# Fitting a nanobody to a bacterial avidin family protein

How can a binder cover a patch of aromatic and aliphatic side chains while also satisfying the charges and backbone groups around it? That is the problem posed by this site on a bacterial avidin family protein, where largely hydrophobic strand residues meet loops carrying both acids and bases.

Target sequence: MSENVNHSIAGSWLGKYGYQDDSDGSTFEAVFLESRGYIEGSILDDCSLGEAFVTGTFVYPNISFTKKYRKPGLEPVEYRGQMSEDGQSLLGVWTIKAERPGLLDNRGTWTAFRDGTENAFPIKTLRKELLAQAGS

Starting nanobody (VHH) sequence: QVQLVESGGGLVQAGGSLRLSCVVSGSISDDVIMGWYRQAPGKQRELVAAIRAGIFRRYVDSVKGRFTISKDNAKKTVYLQMNSLKPEDTADYFCNLKDADDPDNQVWGQGTQVTVSS

Predicted complex (target, then binder):
């Protein structure tokens, strides 16, 4: 089995979303948990929208999930996309469905890459050790 | 103190296009809702379009497919691209900024007139 091929969606991802020109978007960090074709997890946007919950499905290469922000008053965002053959990237579209009469759905694009693609190691443990050293 | 300065209004024939700009000066919170409102003579001010964090965009039904709201964070500017203009779009257009966590904390621009002829 090649070390470069990982078709499980589980783990940490770094991504971005936006409209076609990316001027109106944000980067984000995602953590997915996967079991029997279902996914759940969290996304933290690098903007004022903040944290969101994720629920959905992943059956290689197809991913589909609902992103629901913790902040009130925001519509759920529907993400759909595909994993690359090398298992290192995701590419897709997002949609916000209108919840009120007279509003149109919005849509754009998103991409993500595995966090820590060089090595698979417990990043949380490493960060904890580095923070402890800096505090001393 | 936040100030909003609109520009881009004017006289245009039906079917034409205009782009309104709203430049934000001063310090703003991280989570704001910016929008365009309009008011025709004898009518109440109505929401035209609003934007939050770039991707949450809303439009009144009468302008969907014709108007697009967008922002340029580097220039601290919000735009309203108005295409396929109709005489019914004639109004004063006002930029608005609200704190998403405290919507009563809002600021208005002084407005820019859009007149769409015949």
């Amino acid at each position: 089995m090649s070390e470069n091929v990982n078709h499980s969606i589980a783990g940490s991802w770094l991504g971005k979303y936006g409209y076609q020109d990316d001027s109106d978007g944000s980067t984000f960090e995602a953590v997915f948990l996967e079991s029997r074709g279902y996914i759940e997890g969290s996304i933290l946007d690098d903007c004022s929208l903040g944290e969101a919950f994720v629920t959905g499905t992943f059956v290689y290469p197809n991913i589909s999930f609902t992103k629901k922000y913790r902040k009130p008053g925001l519509e759920p965002v529907e993400y759909r996309g595909q994993m690359s053959e090398d298992g290192q990237s995701l590419l897709g579209v997002w949609t916000i469905k209108a919840e009120r009469p007279g509003l149109l759905d919005n849509r754009g694009t998103w991409t993500a890459f595995r966090d820590g693609t060089e090595n698979a190691f417990p990043i949380k443990t490493l960060r904890k050790e580095l923070l402890a050293q800096a505090g001393s | 103190q936040v100030q909003l300065v609109e520009s881009g209004g004017g006289l245009v024939q039906a079917g034409g296009s205009l782009r309104l700009s709203c430049v934000v000066s001063g310090s703003i919170s991280d989570d704001v809702i910016m929008g365009w409102y309009r008011q025709a003579p004898g009518k109440q001010r109505e929401l035209v379009a609003a934007i939050r964090a770039g991707i949450f965009r809303r439009y009144v039904d009468s302008v969907k497919g014709r108007f697009t709201i967008s922002k340029d964070n580097a220039k601290k500017t919000v735009y309203l691209q108005m295409n396929s203009l109709k005489p019914e779009d004639t109004a004063d257009y006002f930029c608005n900024l609200k704190d998403a966590d405290d919507p009563d904390n809002q600021v208005w621009g002084q407005g820019t007139q859009v007149t769409v002829s015949s």

Every structure and binding outcome described here is predicted by computation rather than measured. Residues are numbered sequentially along each chain, not by an antibody scheme. Each trial mutates the reference, meaning the best design so far, and is compared with it.

## 1. What happens when D31E and F56Y are made together?

Computed binding goes down, so the starting design remains the reference. There, D31 in the binder's CDR1 rests against target S48 and forms a salt bridge with K71, while F56 in CDR2 sits among target L49, Y69, L74, V77 and I96. The mutations lengthen the acid and add a hydroxyl to the ring. The variant cannot be placed reliably on the target, and this trial alone cannot separate the two effects.

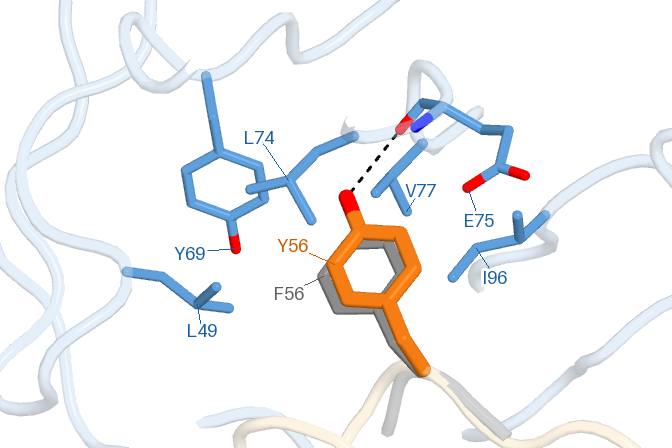
F56Y is shown near target L49, Y69, L74 and I96, with the old side chain gray, the new one orange and target residues blue. Here and below, any dashes link polar atoms that lie close in one sampled model; the text counts only contacts that most of the models share.

## 2. How does D30L affect the design?

The predicted effect is negative. D30 in CDR1 hydrogen-bonds to target S48 through its backbone, which leucine could in principle also do, so that contact does not explain the loss. With no dependable model of the new complex, one can only suggest that a polar side chain better supports this loop.

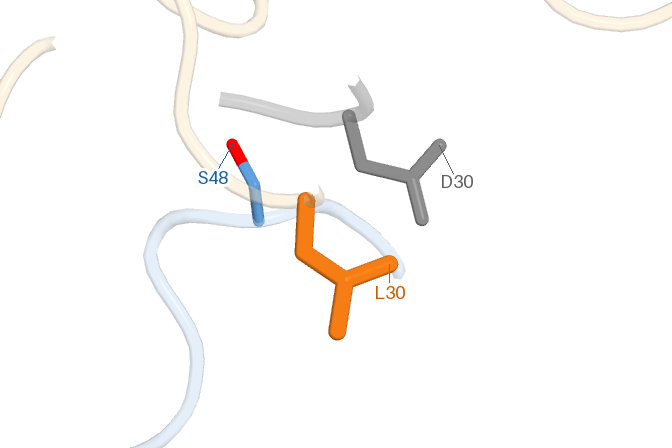
D30L is shown beside target S48.

## 3. What follows from D31Y?

This mutation sends computed binding down. Tyrosine puts a large, neutral ring where the binder's aspartate touches target S48 and pairs with K71. No clear binding geometry emerges, but loss of the charge pair and added bulk are both plausible causes.

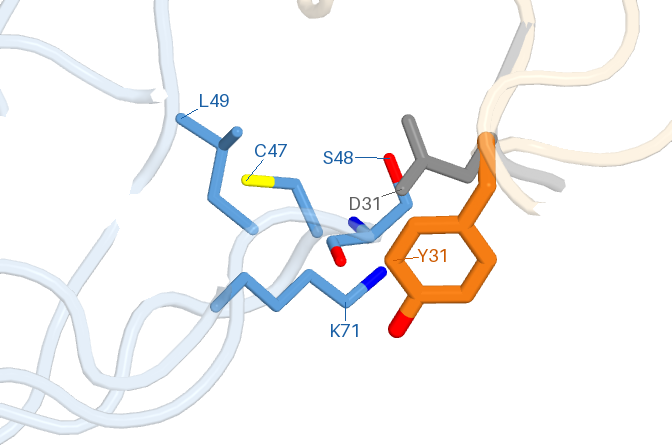
D31Y is overlaid on the reference pose, near target C47, S48, L49 and K71.

## 4. What does the charge reversal R52E do?

Its predicted effect is negative. R52 in CDR2 lies close to the similarly charged target K71, so an acid might seem a natural fit. However, the arginine also leans on target L74, and glutamate would add negative charge to a region already served by binder D31. Either could matter, though the variant's position is too uncertain to tell.

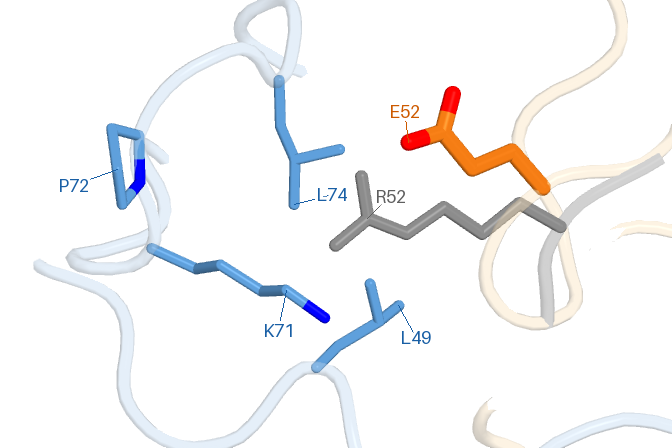
R52E is shown with target L49, K71, P72 and L74.

## 5. How does F56Y fare alone?

Computed binding goes up, and F56Y enters the reference. Like phenylalanine, the tyrosine contacts target L49, Y69, L74 and I96. It gives up V77 but meets E75 and hydrogen-bonds to that residue's backbone. Elsewhere, binder R58 gains a salt bridge with target E99, and binder D61 gains one with target R100.

The pocket appears to suit an aromatic ring with a polar tip. Because trial 1 differs from this variant only by D31E, its loss now points to the longer acid.

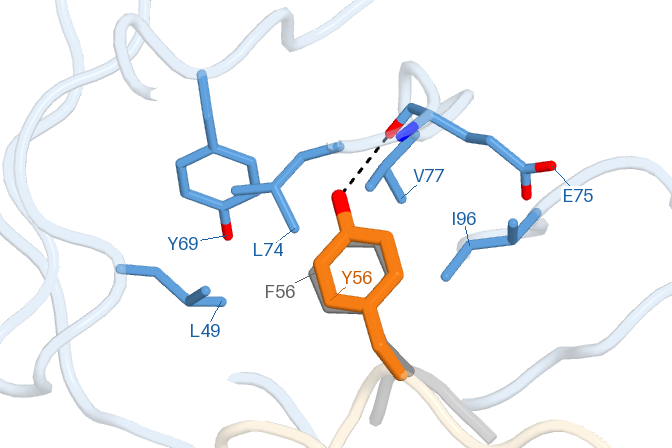
F56Y is shown among target L49, Y69, L74, E75, V77 and I96.

## 6. What is the effect of R58K?

Computed binding is essentially unchanged, and the reference keeps arginine. R58 in CDR2 lies against target E99 and forms a salt bridge with it, whereas lysine only grazes E75 and E99. That bridge therefore seems to contribute little, as often happens with charge pairs that compete with water.

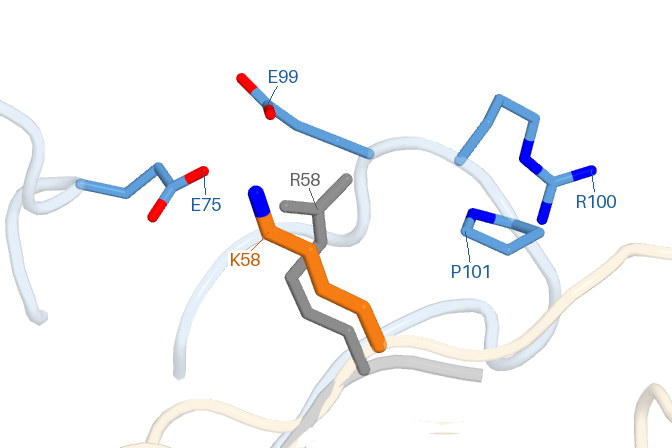
R58K is shown near target E75, E99, R100 and P101.

## 7. What comes of pairing I55Y with Y56L?

The predicted effect is strongly negative. In the reference, I55 of CDR2 nestles against target Y17, L49 and W94, and its backbone bonds to Y19. Tyrosine may be too large there. Leucine at binder position 56 also removes the ring and the hydroxyl available to bond with target E75. The complex is not predicted with confidence, and neither mutation can be blamed alone.

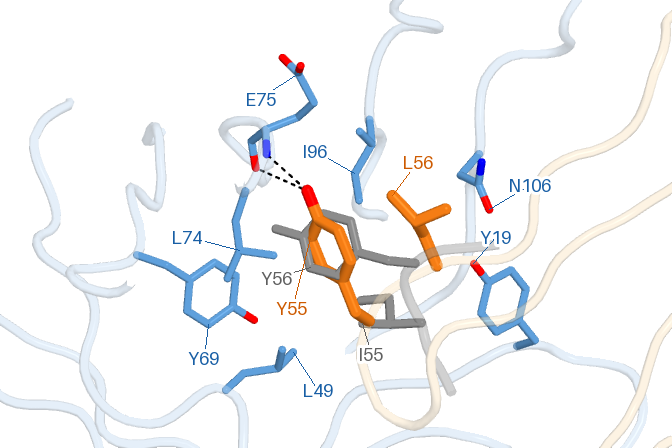
I55Y and Y56L are shown with target Y19, L49, Y69, L74, E75 and I96.

## 8. How does the design respond to G54E with R57K?

Computed binding goes down sharply. G54 in CDR2 only brushes target Y19 and D24, while binder R57 lies against Y19, forms salt bridges with target D22 and D24, and bonds through its backbone to N106. Glutamate could bring crowding and repulsion near D24, and lysine lacks arginine's broad hydrogen-bonding group. Both explanations are inferences, since the mutations come together and yield no trustworthy arrangement.

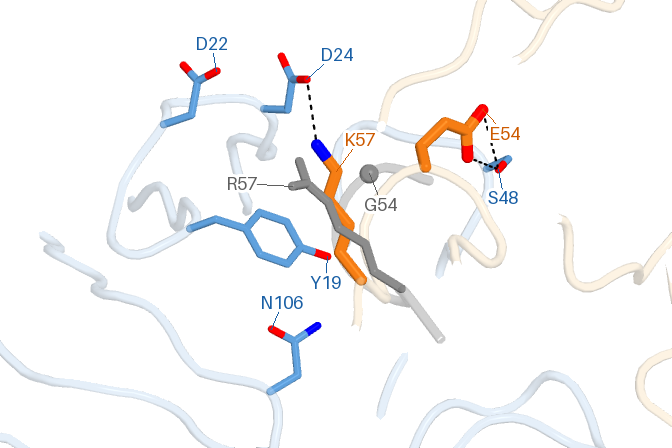
G54E and R57K are shown near target Y19, D22, D24, S48 and N106.

## 9. What does D31G do?

The predicted effect is negative, and the binder's placement becomes uncertain. Glycine removes the side chain that meets target S48 and K71, and it may loosen CDR1. Bulk alone cannot explain the results at this position, nor can charge, since glutamate also loses ground. Aspartate's combination of short reach and negative charge seems to be what suits it.

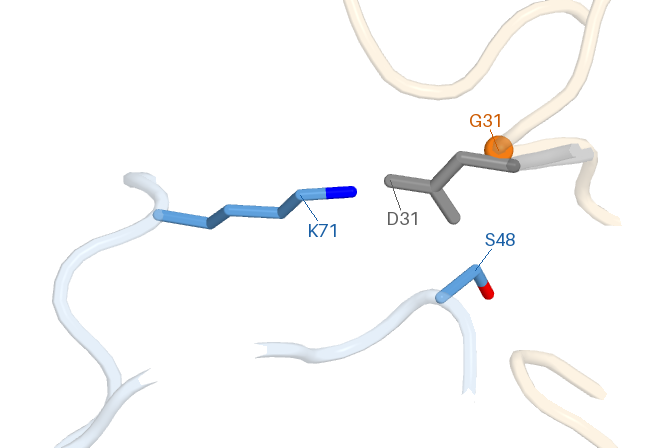
D31G is superimposed on the reference pose beside target S48 and K71.

## 10. What results from D31Q combined with R52E?

Together they bring computed binding down. The binder loses the acid paired with target K71 and gains another at position 52, where arginine lies near K71 and against L74. The new acid apparently cannot stand in for the old one, although no reliable structure shows why. R52E is already unfavorable in trial 4, so the share due to D31Q is unknown.

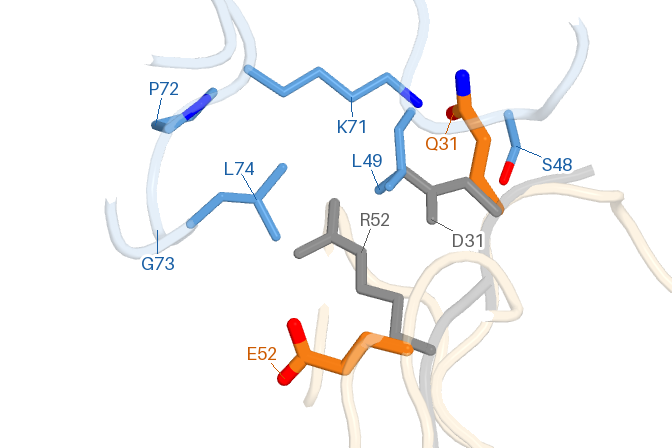
D31Q and R52E are laid onto the reference pose near target S48, L49, K71 and L74.

## 11. How does I55P affect the design?

The predicted effect is positive, and I55P joins F56Y in the reference. Proline keeps isoleucine's contacts with target Y17 and W94 while trading L49 for I96. Its backbone still hydrogen-bonds to target Y19 and now also reaches N106. In the framework, binder D61 loses its salt bridge with target R100 but settles against G102, with a hydrogen bond between their backbones.

Proline's compact ring probably fits these aromatic neighbors well, and its restricted backbone may hold CDR2 in a suitable shape.

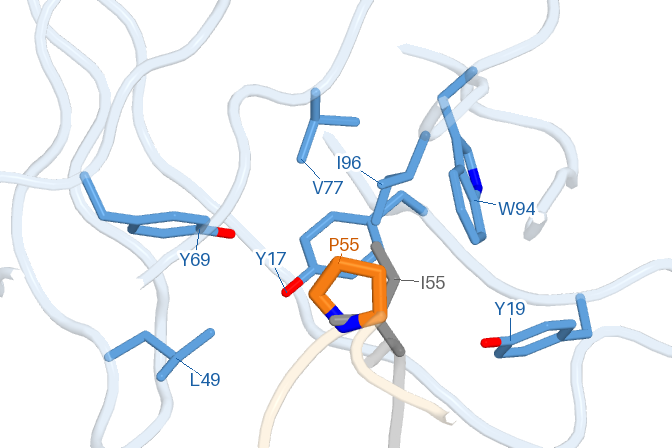
I55P is shown among target Y17, Y19, L49, W94 and I96.

## 12. What happens with D31N and G54S?

Computed binding goes down by a large margin, leaving no well-defined complex. Asparagine resembles binder D31 in shape but cannot form its salt bridge with target K71. Serine adds a side chain where binder G54 skims target Y17, C47 and L49. Both variants that replace this glycine fare very poorly, suggesting tight space or a backbone shape that needs glycine, but each carries another mutation.

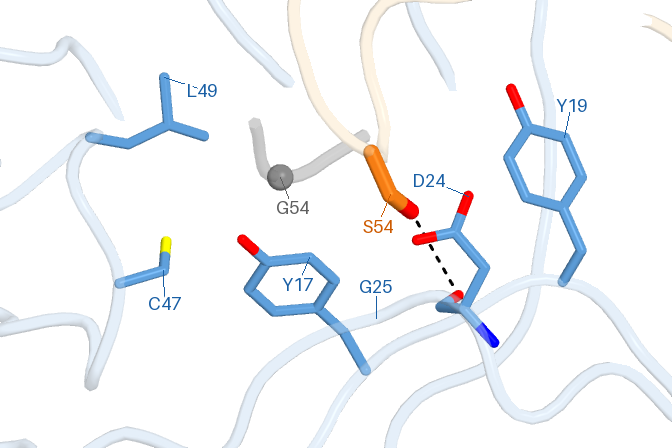
G54S is shown near target Y17, Y19, D24, C47 and L49.

## 13. How do A53L and P55G fare together?

The pair has a negative predicted effect. In the reference, A53 of CDR2 touches target L49, and binder P55 fits against target Y17, W94 and I96. The variant adopts a different pose, in which neither new residue keeps a consistent contact. Leucine may crowd the loop, or glycine may cost it packing and rigidity.

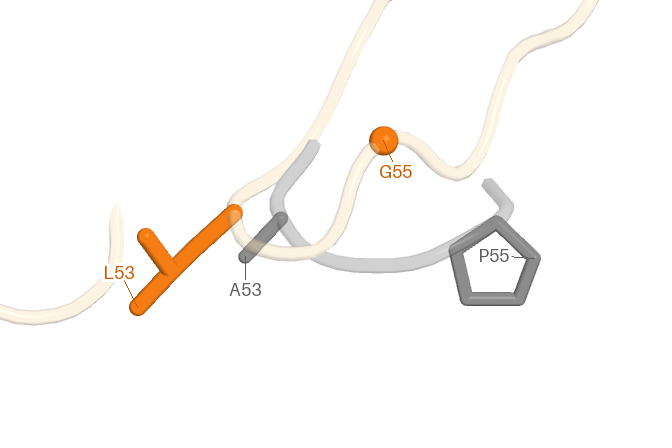
A53L and P55G are shown with the old binder laid onto the new pose and no target residue near enough to draw.

## 14. What follows from K98I with Q106E?

Computed binding goes up, and both mutations are carried forward. These CDR3 positions make no lasting contact with the target before or after the change. Elsewhere, binder D61 gains contact with target L104, while binder P55 loses its backbone bond to target N106. Those shifts do not readily explain the gain. An indirect effect on loop shape or overall charge is possible, and neither mutation can be credited separately.

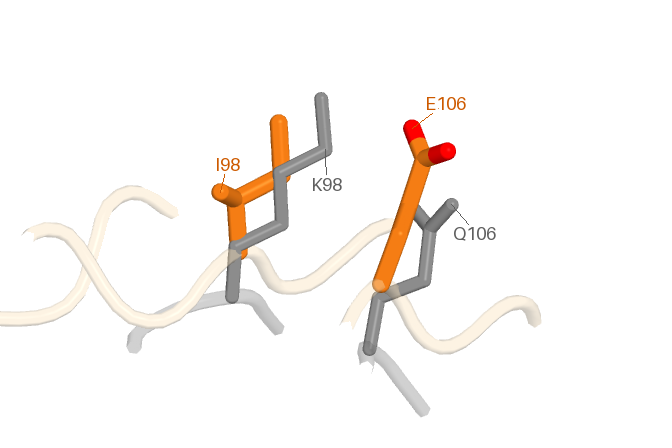
K98I and Q106E are shown with no target residue close enough to appear.

## 15. What is the effect of R57F?

The predicted effect is large and negative, so R57 stays in CDR2. Phenylalanine retains the contact with target Y19 and the backbone bond to N106, and adds packing against W94 and N106, but it loses the salt bridge with D24. Nearby, the backbone bond to target Y19 passes from binder P55 to G54, and P55 bonds to target N106 again. Binder R52 also no longer lies close to target K71. The extra hydrophobic contact apparently cannot make up for the lost charge pair.

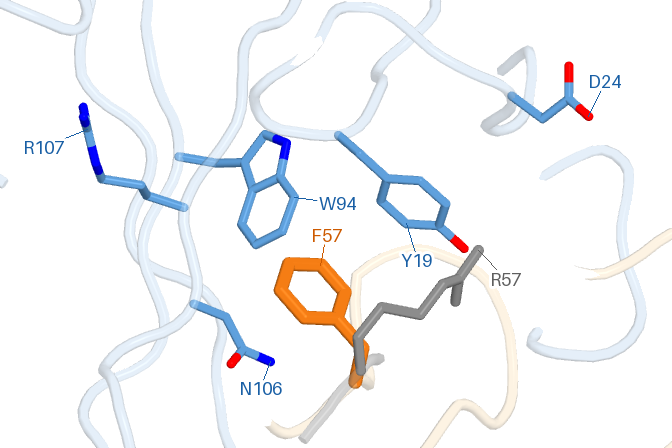
R57F is shown with target Y19, D24, W94, N106 and R107.

## What does this target want from a binder?

The best design carries I55P, F56Y, K98I and Q106E. Its computed binding is far above that of the start, and its interface is predicted with moderate confidence.

Final sequence: QVQLVESGGGLVQAGGSLRLSCVVSGSISDDVIMGWYRQAPGKQRELVAAIRAGPYRRYVDSVKGRFTISKDNAKKTVYLQMNSLKPEDTADYFCNLIDADDPDNEVWGQGTQVTVSS

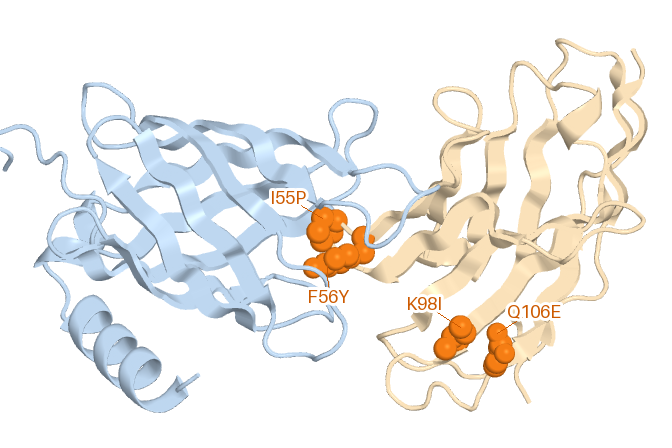
The whole final complex is shown with the target pale blue, the binder pale orange and side chains that differ from the start as orange spheres.

The predictions favor an interface centered on CDR2. Binder position 55 suits a compact proline against target Y17, W94 and I96. Position 56 suits tyrosine, which sits among hydrophobic residues while bonding to the backbone of target E75. Small residues at binder positions 53 and 54 look prudent, though that evidence comes only from paired mutations.

Around this core, the models favor binder D31 paired with target K71, binder R57 paired with target D24, and retention of the binder's D30 and R52. Position 58 accepts arginine or lysine. Binder Y59, D61 and K64 meet the target loop containing G102 and L104, but their preferences are untested. The CDR3 pair I98 and E106 is favored without steady contact of its own.

The predictions argue against lengthening or removing the acid at binder position 31, reversing the charge at 52, or trading D30 or R57 for a hydrophobic side chain.